# Mutating a nanobody against a tetratricopeptide repeat protein

The target is a tetratricopeptide repeat protein from *Streptomyces lunaelactis*.

Target sequence: MCEQRLGKEDGTTVLATGNLAGSLFGLGEYRTALTLYQDMHRRRRRASGENSLVTLHAEANIAITLHKLGDYEEARAINADLLPRFERAAGKDHSGTTLTRSRLVMNLRALGRDEEADEVHGGIPRF

Starting nanobody, numbered sequentially rather than by an antibody scheme: DVQLQASGGGSVQAGGSLRLSCVASQNVSRFLFMGWYRQVPGSQRERVALITPNRINIAGSVEGRFTISRDNAKNSIYLQMNNLKPEDSAVYYCRALSSGDYWGQGTQVTVSS

Structure prediction before any mutation:
Amino acid sequence: MCEQRLGKEDGTTVLATGNLAGSLFGLGEYRTALTLYQDMHRRRRRASGENSLVTLHAEANIAITLHKLGDYEEARAINADLLPRFERAAGKDHSGTTLTRSRLVMNLRALGRDEEADEVHGGIPRF
Amino acid sequence: DVQLQASGGGSVQAGGSLRLSCVASQNVSRFLFMGWYRQVPGSQRERVALITPNRINIAGSVEGRFTISRDNAKNSIYLQMNNLKPEDSAVYYCRALSSGDYWGQGTQVTVSS
Repeated sequence: MCEQRLGKEDGTTVLATGNLAGSLFGLGEYRTALTLYQDMHRRRRRASGENSLVTLHAEANIAITLHKLGDYEEARAINADLLPRFERAAGKDHSGTTLTRSRLVMNLRALGRDEEADEVHGGIPRF
Repeated sequence: DVQLQASGGGSVQAGGSLRLSCVASQNVSRFLFMGWYRQVPGSQRERVALITPNRINIAGSVEGRFTISRDNAKNSIYLQMNNLKPEDSAVYYCRALSSGDYWGQGTQVTVSS
């Protein structure tokens, strides 16, 4: 009822969809959470543009969900594109930027690409 | 609603080349990524190549032999496959991810010894 009465791009509807996606993610329902995160991404991109912080956060949620589904290189590819976009939008020290860097390291390690992961982390050798 | 149509498969002898095409029903620059995957019956799908707006990635098993490209004007991505080997025989699928996770119909590639 809320979605139909208020429209899909209404702020209340977007918040409700986000809360549901987060709960499903927490329950391990990653495929369903992905569908909702993709819907949120589309709505935020349309309302605020491709490089707004809210759109970047929506893309980050898609990437972490793909990682949980075992799509490690797909998640890595999204995060590699996200990192410079977060840096431009919010700076190197913003939590979105630092979290995206950490997630890119996670993707690379799941792929067995530890030397690349060390370079992203700051060039620190393994161990 | 996004539709993907893959084509260009066929039979070739080892050492030969094929070019696969995937045509999307909307602008390919709007996807977070597109890519090529392959599957032999009874096995898991294997990622072969990915393309994002800014980057490409080729799987190590085909690096140096396969390349991926995009043509925004034709809403298409391509997989150029050179120096084909019998182990490259598979059904090849294209995938696009945006507001949904879309897969094309497969195209069969068969490489004879």

All structures and outcomes below are computed predictions, plausible but untested by experiment.

## Trial 1: Arg95Ala and Asp101Arg

The prediction for Arg95Ala with Asp101Arg, in summary, is a large setback. In the binder's CDR3, Arg95 forms salt bridges with target Asp71 and Glu74, despite lying near target Arg31, while Asp101 only grazes target Arg31 and Gln38.

The variant cannot be placed reliably on the target. Removing the bridges and adding a positive charge near Arg31 could both contribute. The starting sequence remains the working design.

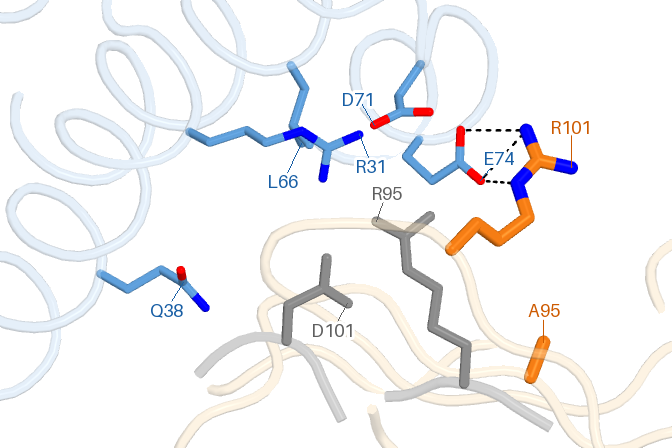
Arg95Ala and Asp101Arg, with old side chains gray, new ones orange, and target residues, including Arg31, Asp71 and Glu74, blue. In every panel, a dashed line is a polar contact in that particular model; the text follows the consensus of the predictions, so the two can differ.

## Trial 2: Pro53Lys

Variant Pro53Lys, assessed against the target, shows a loss in predicted affinity. Pro53, in CDR2, makes only glancing contact with target Asp81, whereas lysine forms a salt bridge with target Glu50. That gain does not explain the loss; perhaps proline's rigid ring helps shape the loop. Pro53 stays.

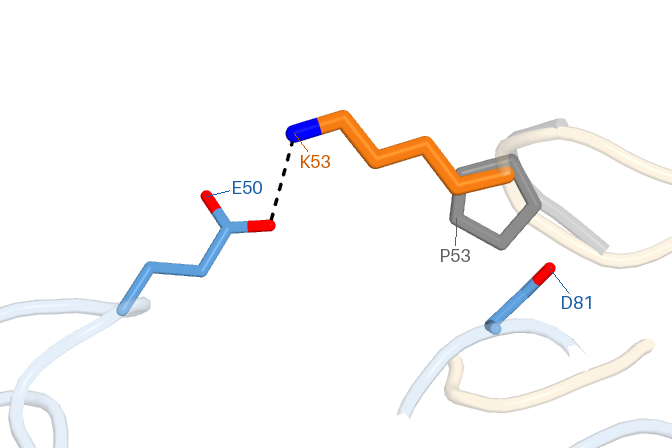
Pro53Lys with target Glu50 and Asp81.

## Trial 3: Leu32Ile and Ser99Gln

Modeling suggests that Leu32Ile with Ser99Gln greatly loosens binding relative to the working design. Leu32, in CDR1, nestles among target His41, Glu59, Ile62 and Ile78, and Ser99, in CDR3, rests against target Arg42.

No dependable binding arrangement emerges for the variant. Isoleucine branches closer to the backbone than leucine, and glutamine is longer than serine, so either might fit poorly. Neither is kept.

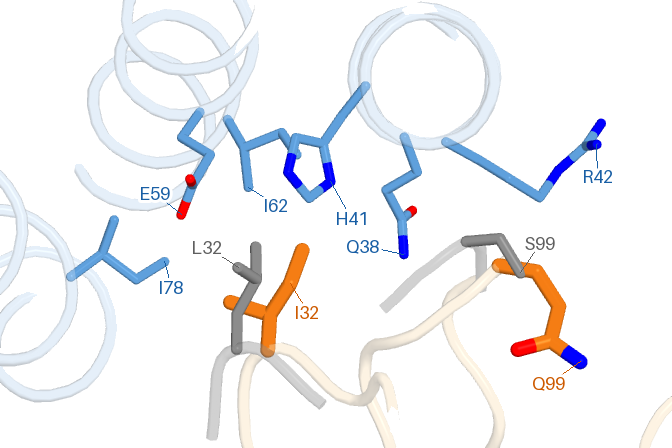
Leu32Ile and Ser99Gln with target His41, Arg42, Glu59, Ile62 and Ile78.

## Trial 4: Ser29Asn and Leu97Phe

In this model, Ser29Asn and Leu97Phe appear to leave the nanobody better at binding. Leu97, in CDR3, lies against target Leu66; phenylalanine keeps that contact and also reaches target Gln38 and Ile62. In CDR1, Ser29 has no consistent partner, and asparagine merely brushes target Glu50. Binder Arg95 loses its salt bridge to target Asp71.

The broader ring plausibly covers this largely nonpolar patch more fully, although the trial cannot apportion credit between the mutations. Both enter the working design.

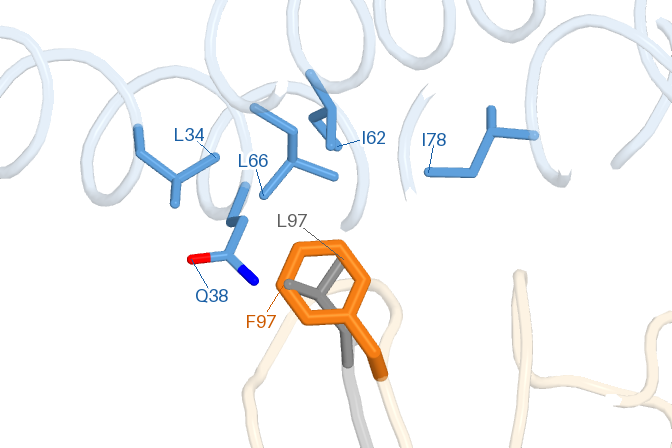
Leu97Phe with target Leu34, Gln38, Ile62, Leu66 and Ile78.

## Trial 5: Phe97Thr

The binder bearing Phe97Thr is predicted to fall far short of the working design. The mutation removes the ring that meets target Gln38, Ile62 and Leu66, and the model finds no convincing complex. Threonine is probably too short and polar to cover that surface. Phe97 is retained.

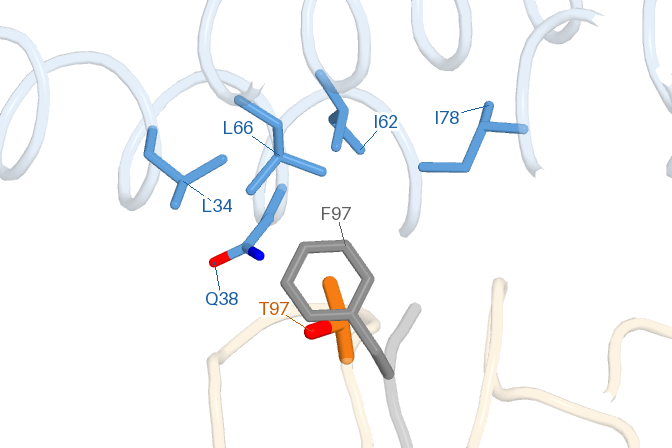
Phe97Thr with target Leu34, Gln38, Ile62, Leu66 and Ile78.

## Trial 6: Asn57Ser

With Asn57Ser, predicted binding goes up. Asn57, in CDR2, both presses against and hydrogen-bonds to target Glu73, and serine keeps just the hydrogen bond. Nearby, binder Arg55 gains a hydrogen bond to the backbone of target Ala80 and a salt bridge with target Asp81.

The smaller side chain may let CDR2 settle more favorably along this helix, so that the benefit comes through a neighbor. Ser57 joins the working design.

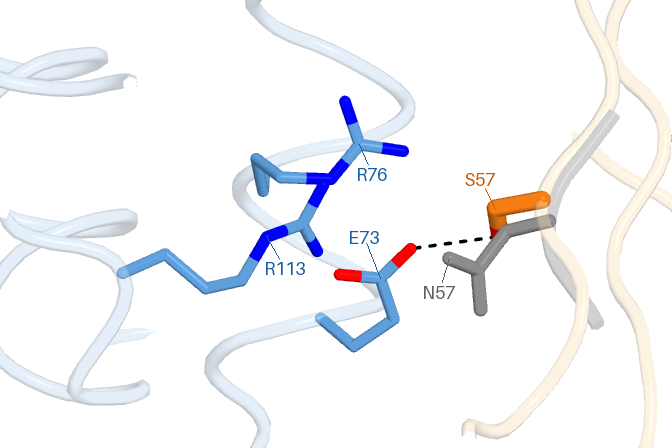
Asn57Ser with target Glu73, Arg76 and Arg113.

## Trial 7: Phe97Tyr

In summary, Phe97Tyr is a predicted setback. In the working design, Phe97 now contacts target Leu34, Gln38, Ile62 and Leu66. Tyrosine retains only Ile62 and Leu66, and binder Arg55 loses its hydrogen bond to the backbone of target Ala80.

A hydroxyl is costly to bury without a partner, which may push the ring into a poorer position. Phenylalanine stays.

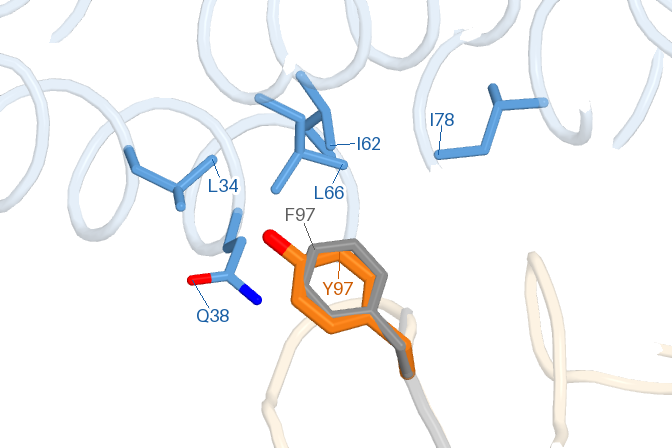
Phe97Tyr with target Leu34, Gln38, Ile62, Leu66 and Ile78.

## Trial 8: Leu50Phe and Arg55Gln

The variant with Leu50Phe and Arg55Gln shows a large loss in computed affinity. Leu50, in CDR2, sits against target Glu73 and Glu74. Phenylalanine additionally reaches target Ala77, but binder Thr52 loses its own contact there. Gln55 hydrogen-bonds to target Arg76, giving up arginine's hold on target Ala80 and its salt bridge with Asp81.

The lost charge pairing, crowding by the ring, or both could be responsible. The pair is discarded.

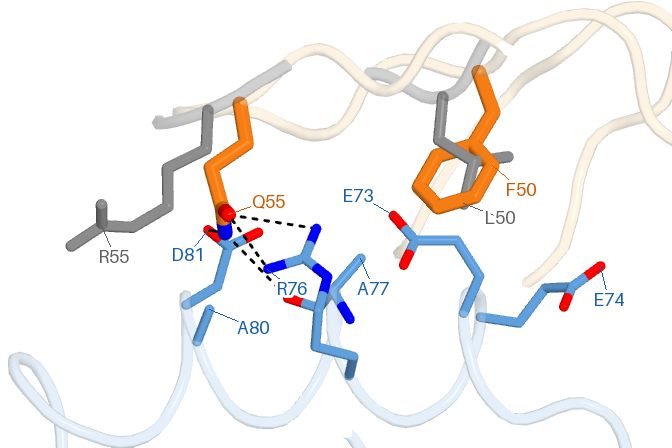
Leu50Phe and Arg55Gln with target Glu73, Glu74, Arg76, Ala77, Ala80 and Asp81.

## Trial 9: Phe33Tyr and Pro53Tyr

The modeled complex suggests that Phe33Tyr with Pro53Tyr binds much more loosely than the working design. At CDR1 position 33, either ring contacts target Glu74 and Ile78. Tyr53 leans on target Asp81, which proline hardly reaches, while binder Thr52 and Arg55 lose their hydrogen bond and salt bridge to that aspartate. Binder Ser99 also loses a hydrogen bond to target His41.

Tyr53 may displace Asp81's polar partners, though a cost from Tyr33 cannot be excluded. Neither is carried forward.

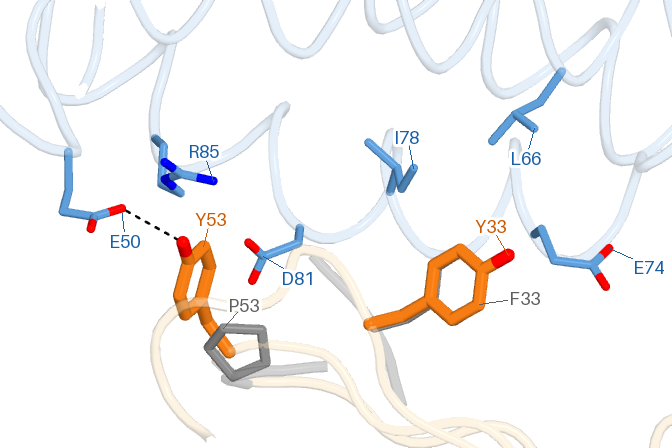
Phe33Tyr and Pro53Tyr with target residues including Glu74, Ile78 and Asp81.

## Trial 10: Leu50Ile and Ser57Leu

In this model, Leu50Ile and Ser57Leu appear to make binding far worse. Ile50 keeps leucine's contact with target Glu74 but not with Glu73. Leu57 lies against target Arg76 and Ala77, and cannot supply serine's hydrogen bond to Glu73.

Both positions thus let go of Glu73, and the new contacts apparently do not compensate. The working design is unchanged.

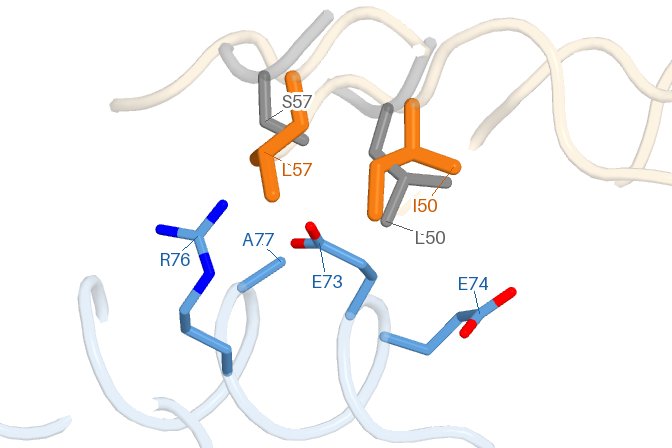
Leu50Ile and Ser57Leu with target Glu73, Glu74, Arg76 and Ala77.

## Trial 11: Leu50His and Arg95Asn

The binder bearing Leu50His and Arg95Asn is expected to underperform the working design by a wide margin. Histidine puts a polar ring where leucine meets target Glu73 and Glu74, and asparagine lacks the charge and reach for arginine's salt bridge to Glu74. Either could matter, but the variant's placement is too uncertain to assign new contacts. Both are dropped.

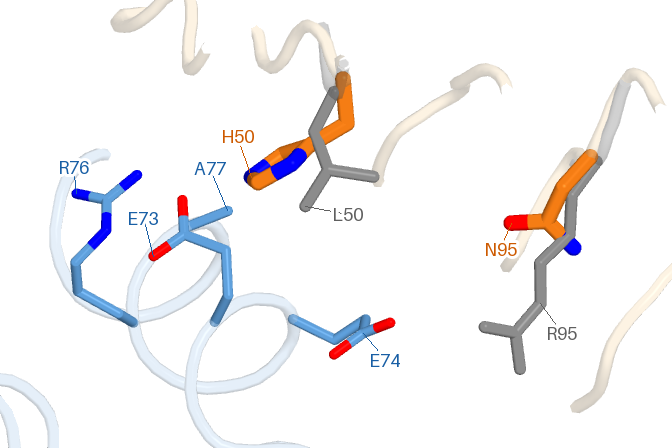
Leu50His and Arg95Asn laid onto the earlier design's pose, with target Glu73, Glu74, Arg76 and Ala77.

## Trial 12: Ser98Val

With Ser98Val, predicted binding goes down. Ser98, in CDR3, makes a backbone hydrogen bond to target Gln38, which valine only skims. Binder Arg30 and Ser99 gain contacts with target Arg45, but CDR2 loses ground: Thr52 gives up its hydrogen bond to target Asp81, and Arg55 leaves target Ala80 and approaches the like-charged target Arg76.

Valine's branching may alter the loop and tilt the whole binder. The mutation is not kept.

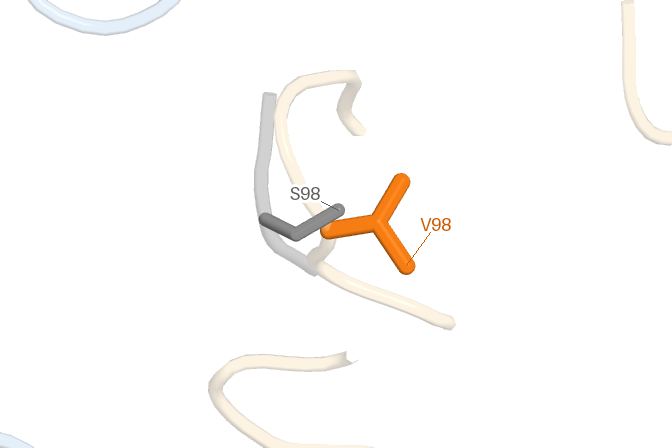
Ser98Val, with no target residue near enough to be drawn.

## Trial 13: Phe33Tyr and Phe97Trp

Taken together, Phe33Tyr and Phe97Trp amount to a large predicted setback. Binder Phe33 contacts target Glu74 and Ile78, and Phe97 fits among target Leu34, Gln38, Ile62 and Leu66. With both replaced, the model cannot settle on a bound position.

Tryptophan may be too large for its site, but Tyr33 is never tested alone, so the cause stays open. Both phenylalanines remain.

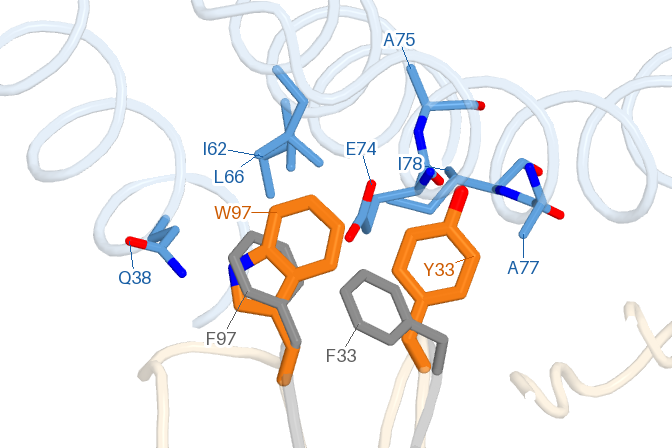
Phe33Tyr and Phe97Trp laid onto the earlier design's pose, with target residues including Gln38, Ile62, Leu66, Glu74 and Ile78.

## Trial 14: Leu32Ile and Arg95Ser

The variant with Leu32Ile and Arg95Ser suffers a steep loss in predicted affinity. Isoleucine reshapes the side chain facing target His41, Glu59, Ile62 and Ile78, while serine removes the salt bridge to target Glu74. No trustworthy complex results.

This echoes earlier trials at both positions, although neither position is ever mutated alone. Leu32 and Arg95 stay.

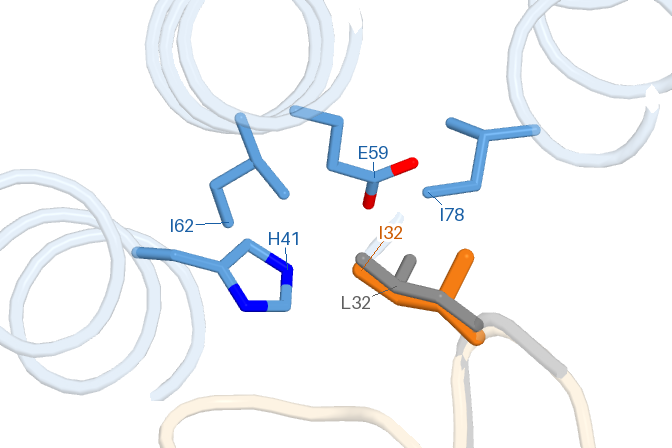
Leu32Ile laid onto the earlier design's pose, with target His41, Glu59, Ile62 and Ile78.

## Trial 15: Ser98Tyr

The modeled complex suggests that Ser98Tyr loosens binding relative to the working design. Tyrosine preserves the backbone hydrogen bond to target Gln38 and adds contact with target Arg45, but binder Arg30 loses its backbone hydrogen bond to that arginine. As with valine, extra bulk here seems to disturb contacts elsewhere. Tyrosine is not adopted.

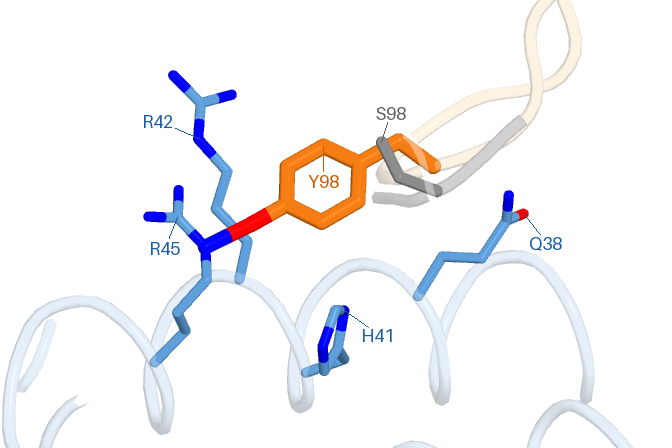
Ser98Tyr with target Gln38, His41, Arg42 and Arg45.

## Trial 16: Thr52Asn

In this model, Thr52Asn appears to leave the nanobody much worse at binding. Thr52, in CDR2, fits against target Ala77 and Asp81 and hydrogen-bonds to the latter. Asparagine instead bonds to the backbone of Ala77. Binder Arg55 loses its bonds to target Ala80 and Asp81 and ends up near the positive target Arg76.

Threonine probably both grips Asp81 and helps position Arg55, and it is retained.

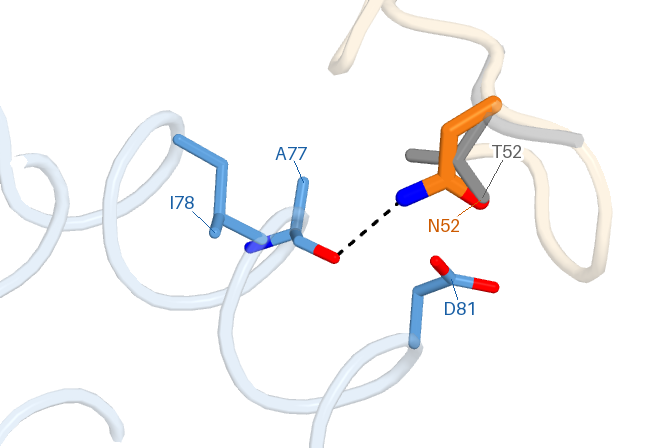
Thr52Asn with target Ala77, Ile78 and Asp81.

## Trial 17: Arg30Asp and Ser98Gly

The binder bearing Arg30Asp and Ser98Gly is predicted to outperform the working design. Arg30, in CDR1, makes a backbone hydrogen bond to target Arg45 but also holds a like charge beside it. Aspartate replaces this arrangement with a salt bridge. Gly98 keeps serine's backbone hydrogen bond to target Gln38, which needs no binder side chain.

Turning repulsion into attraction is a plausible explanation, though glycine's small size or flexibility may also contribute. Both mutations are kept.

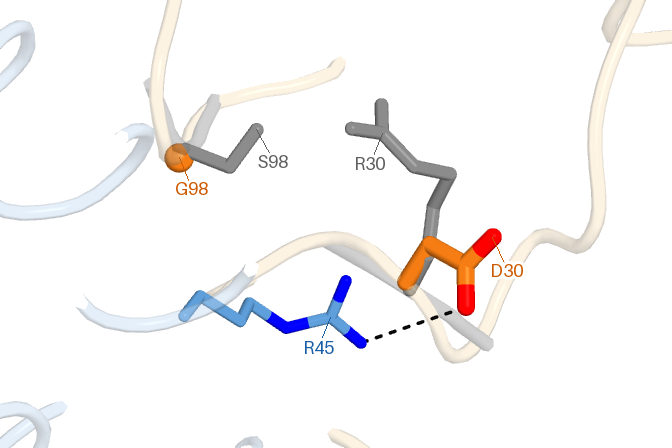
Arg30Asp and Ser98Gly with target Arg45.

## The final design

The best design overall carries Ser29Asn, Arg30Asp, Asn57Ser, Leu97Phe and Ser98Gly. It is predicted to bind far better than the starting nanobody, and its interface is modeled with confidence.

Final sequence: DVQLQASGGGSVQAGGSLRLSCVASQNVNDFLFMGWYRQVPGSQRERVALITPNRISIAGSVEGRFTISRDNAKNSIYLQMNNLKPEDSAVYYCRAFGSGDYWGQGTQVTVSS

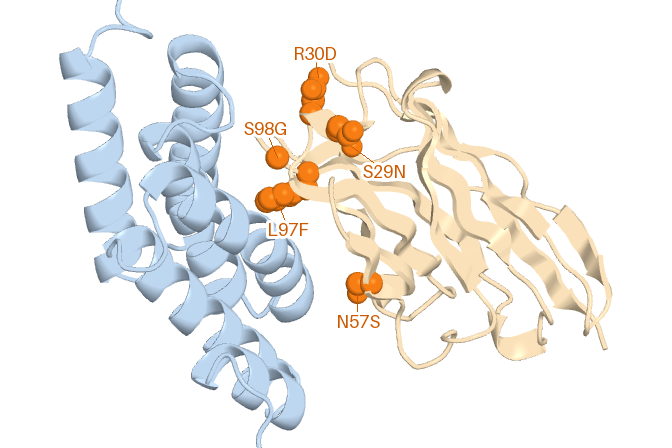
The whole final complex, with the target pale blue, the binder pale orange, and side chains that differ from the start as orange spheres.

## What this target wants from a binder

The predictions favor closely fitting nonpolar side chains over target Leu34, Ile62, Leu66 and Ile78, supplied by binder Leu32, Phe33 and Phe97. The evidence is clearest at position 97, where phenylalanine beats tyrosine and far surpasses threonine; positions 32 and 33 change only alongside other mutations.

Along the target's acidic helix, they favor polar and positive partners: binder Ser57 for Glu73, Tyr37 and Arg95 for Glu74, and Thr52 and Arg55 for Asp81, with binder Leu50 resting against the glutamates. Toward target Gln38 and Arg45, the favored combination is a small residue at binder position 98, bonding through its backbone, and an acidic one at position 30.

The predictions argue against adding bulk at binder position 98, replacing Pro53 with a large residue, or removing the partners of target Glu74 and Asp81. A new contact tends to help only when the surrounding network survives it.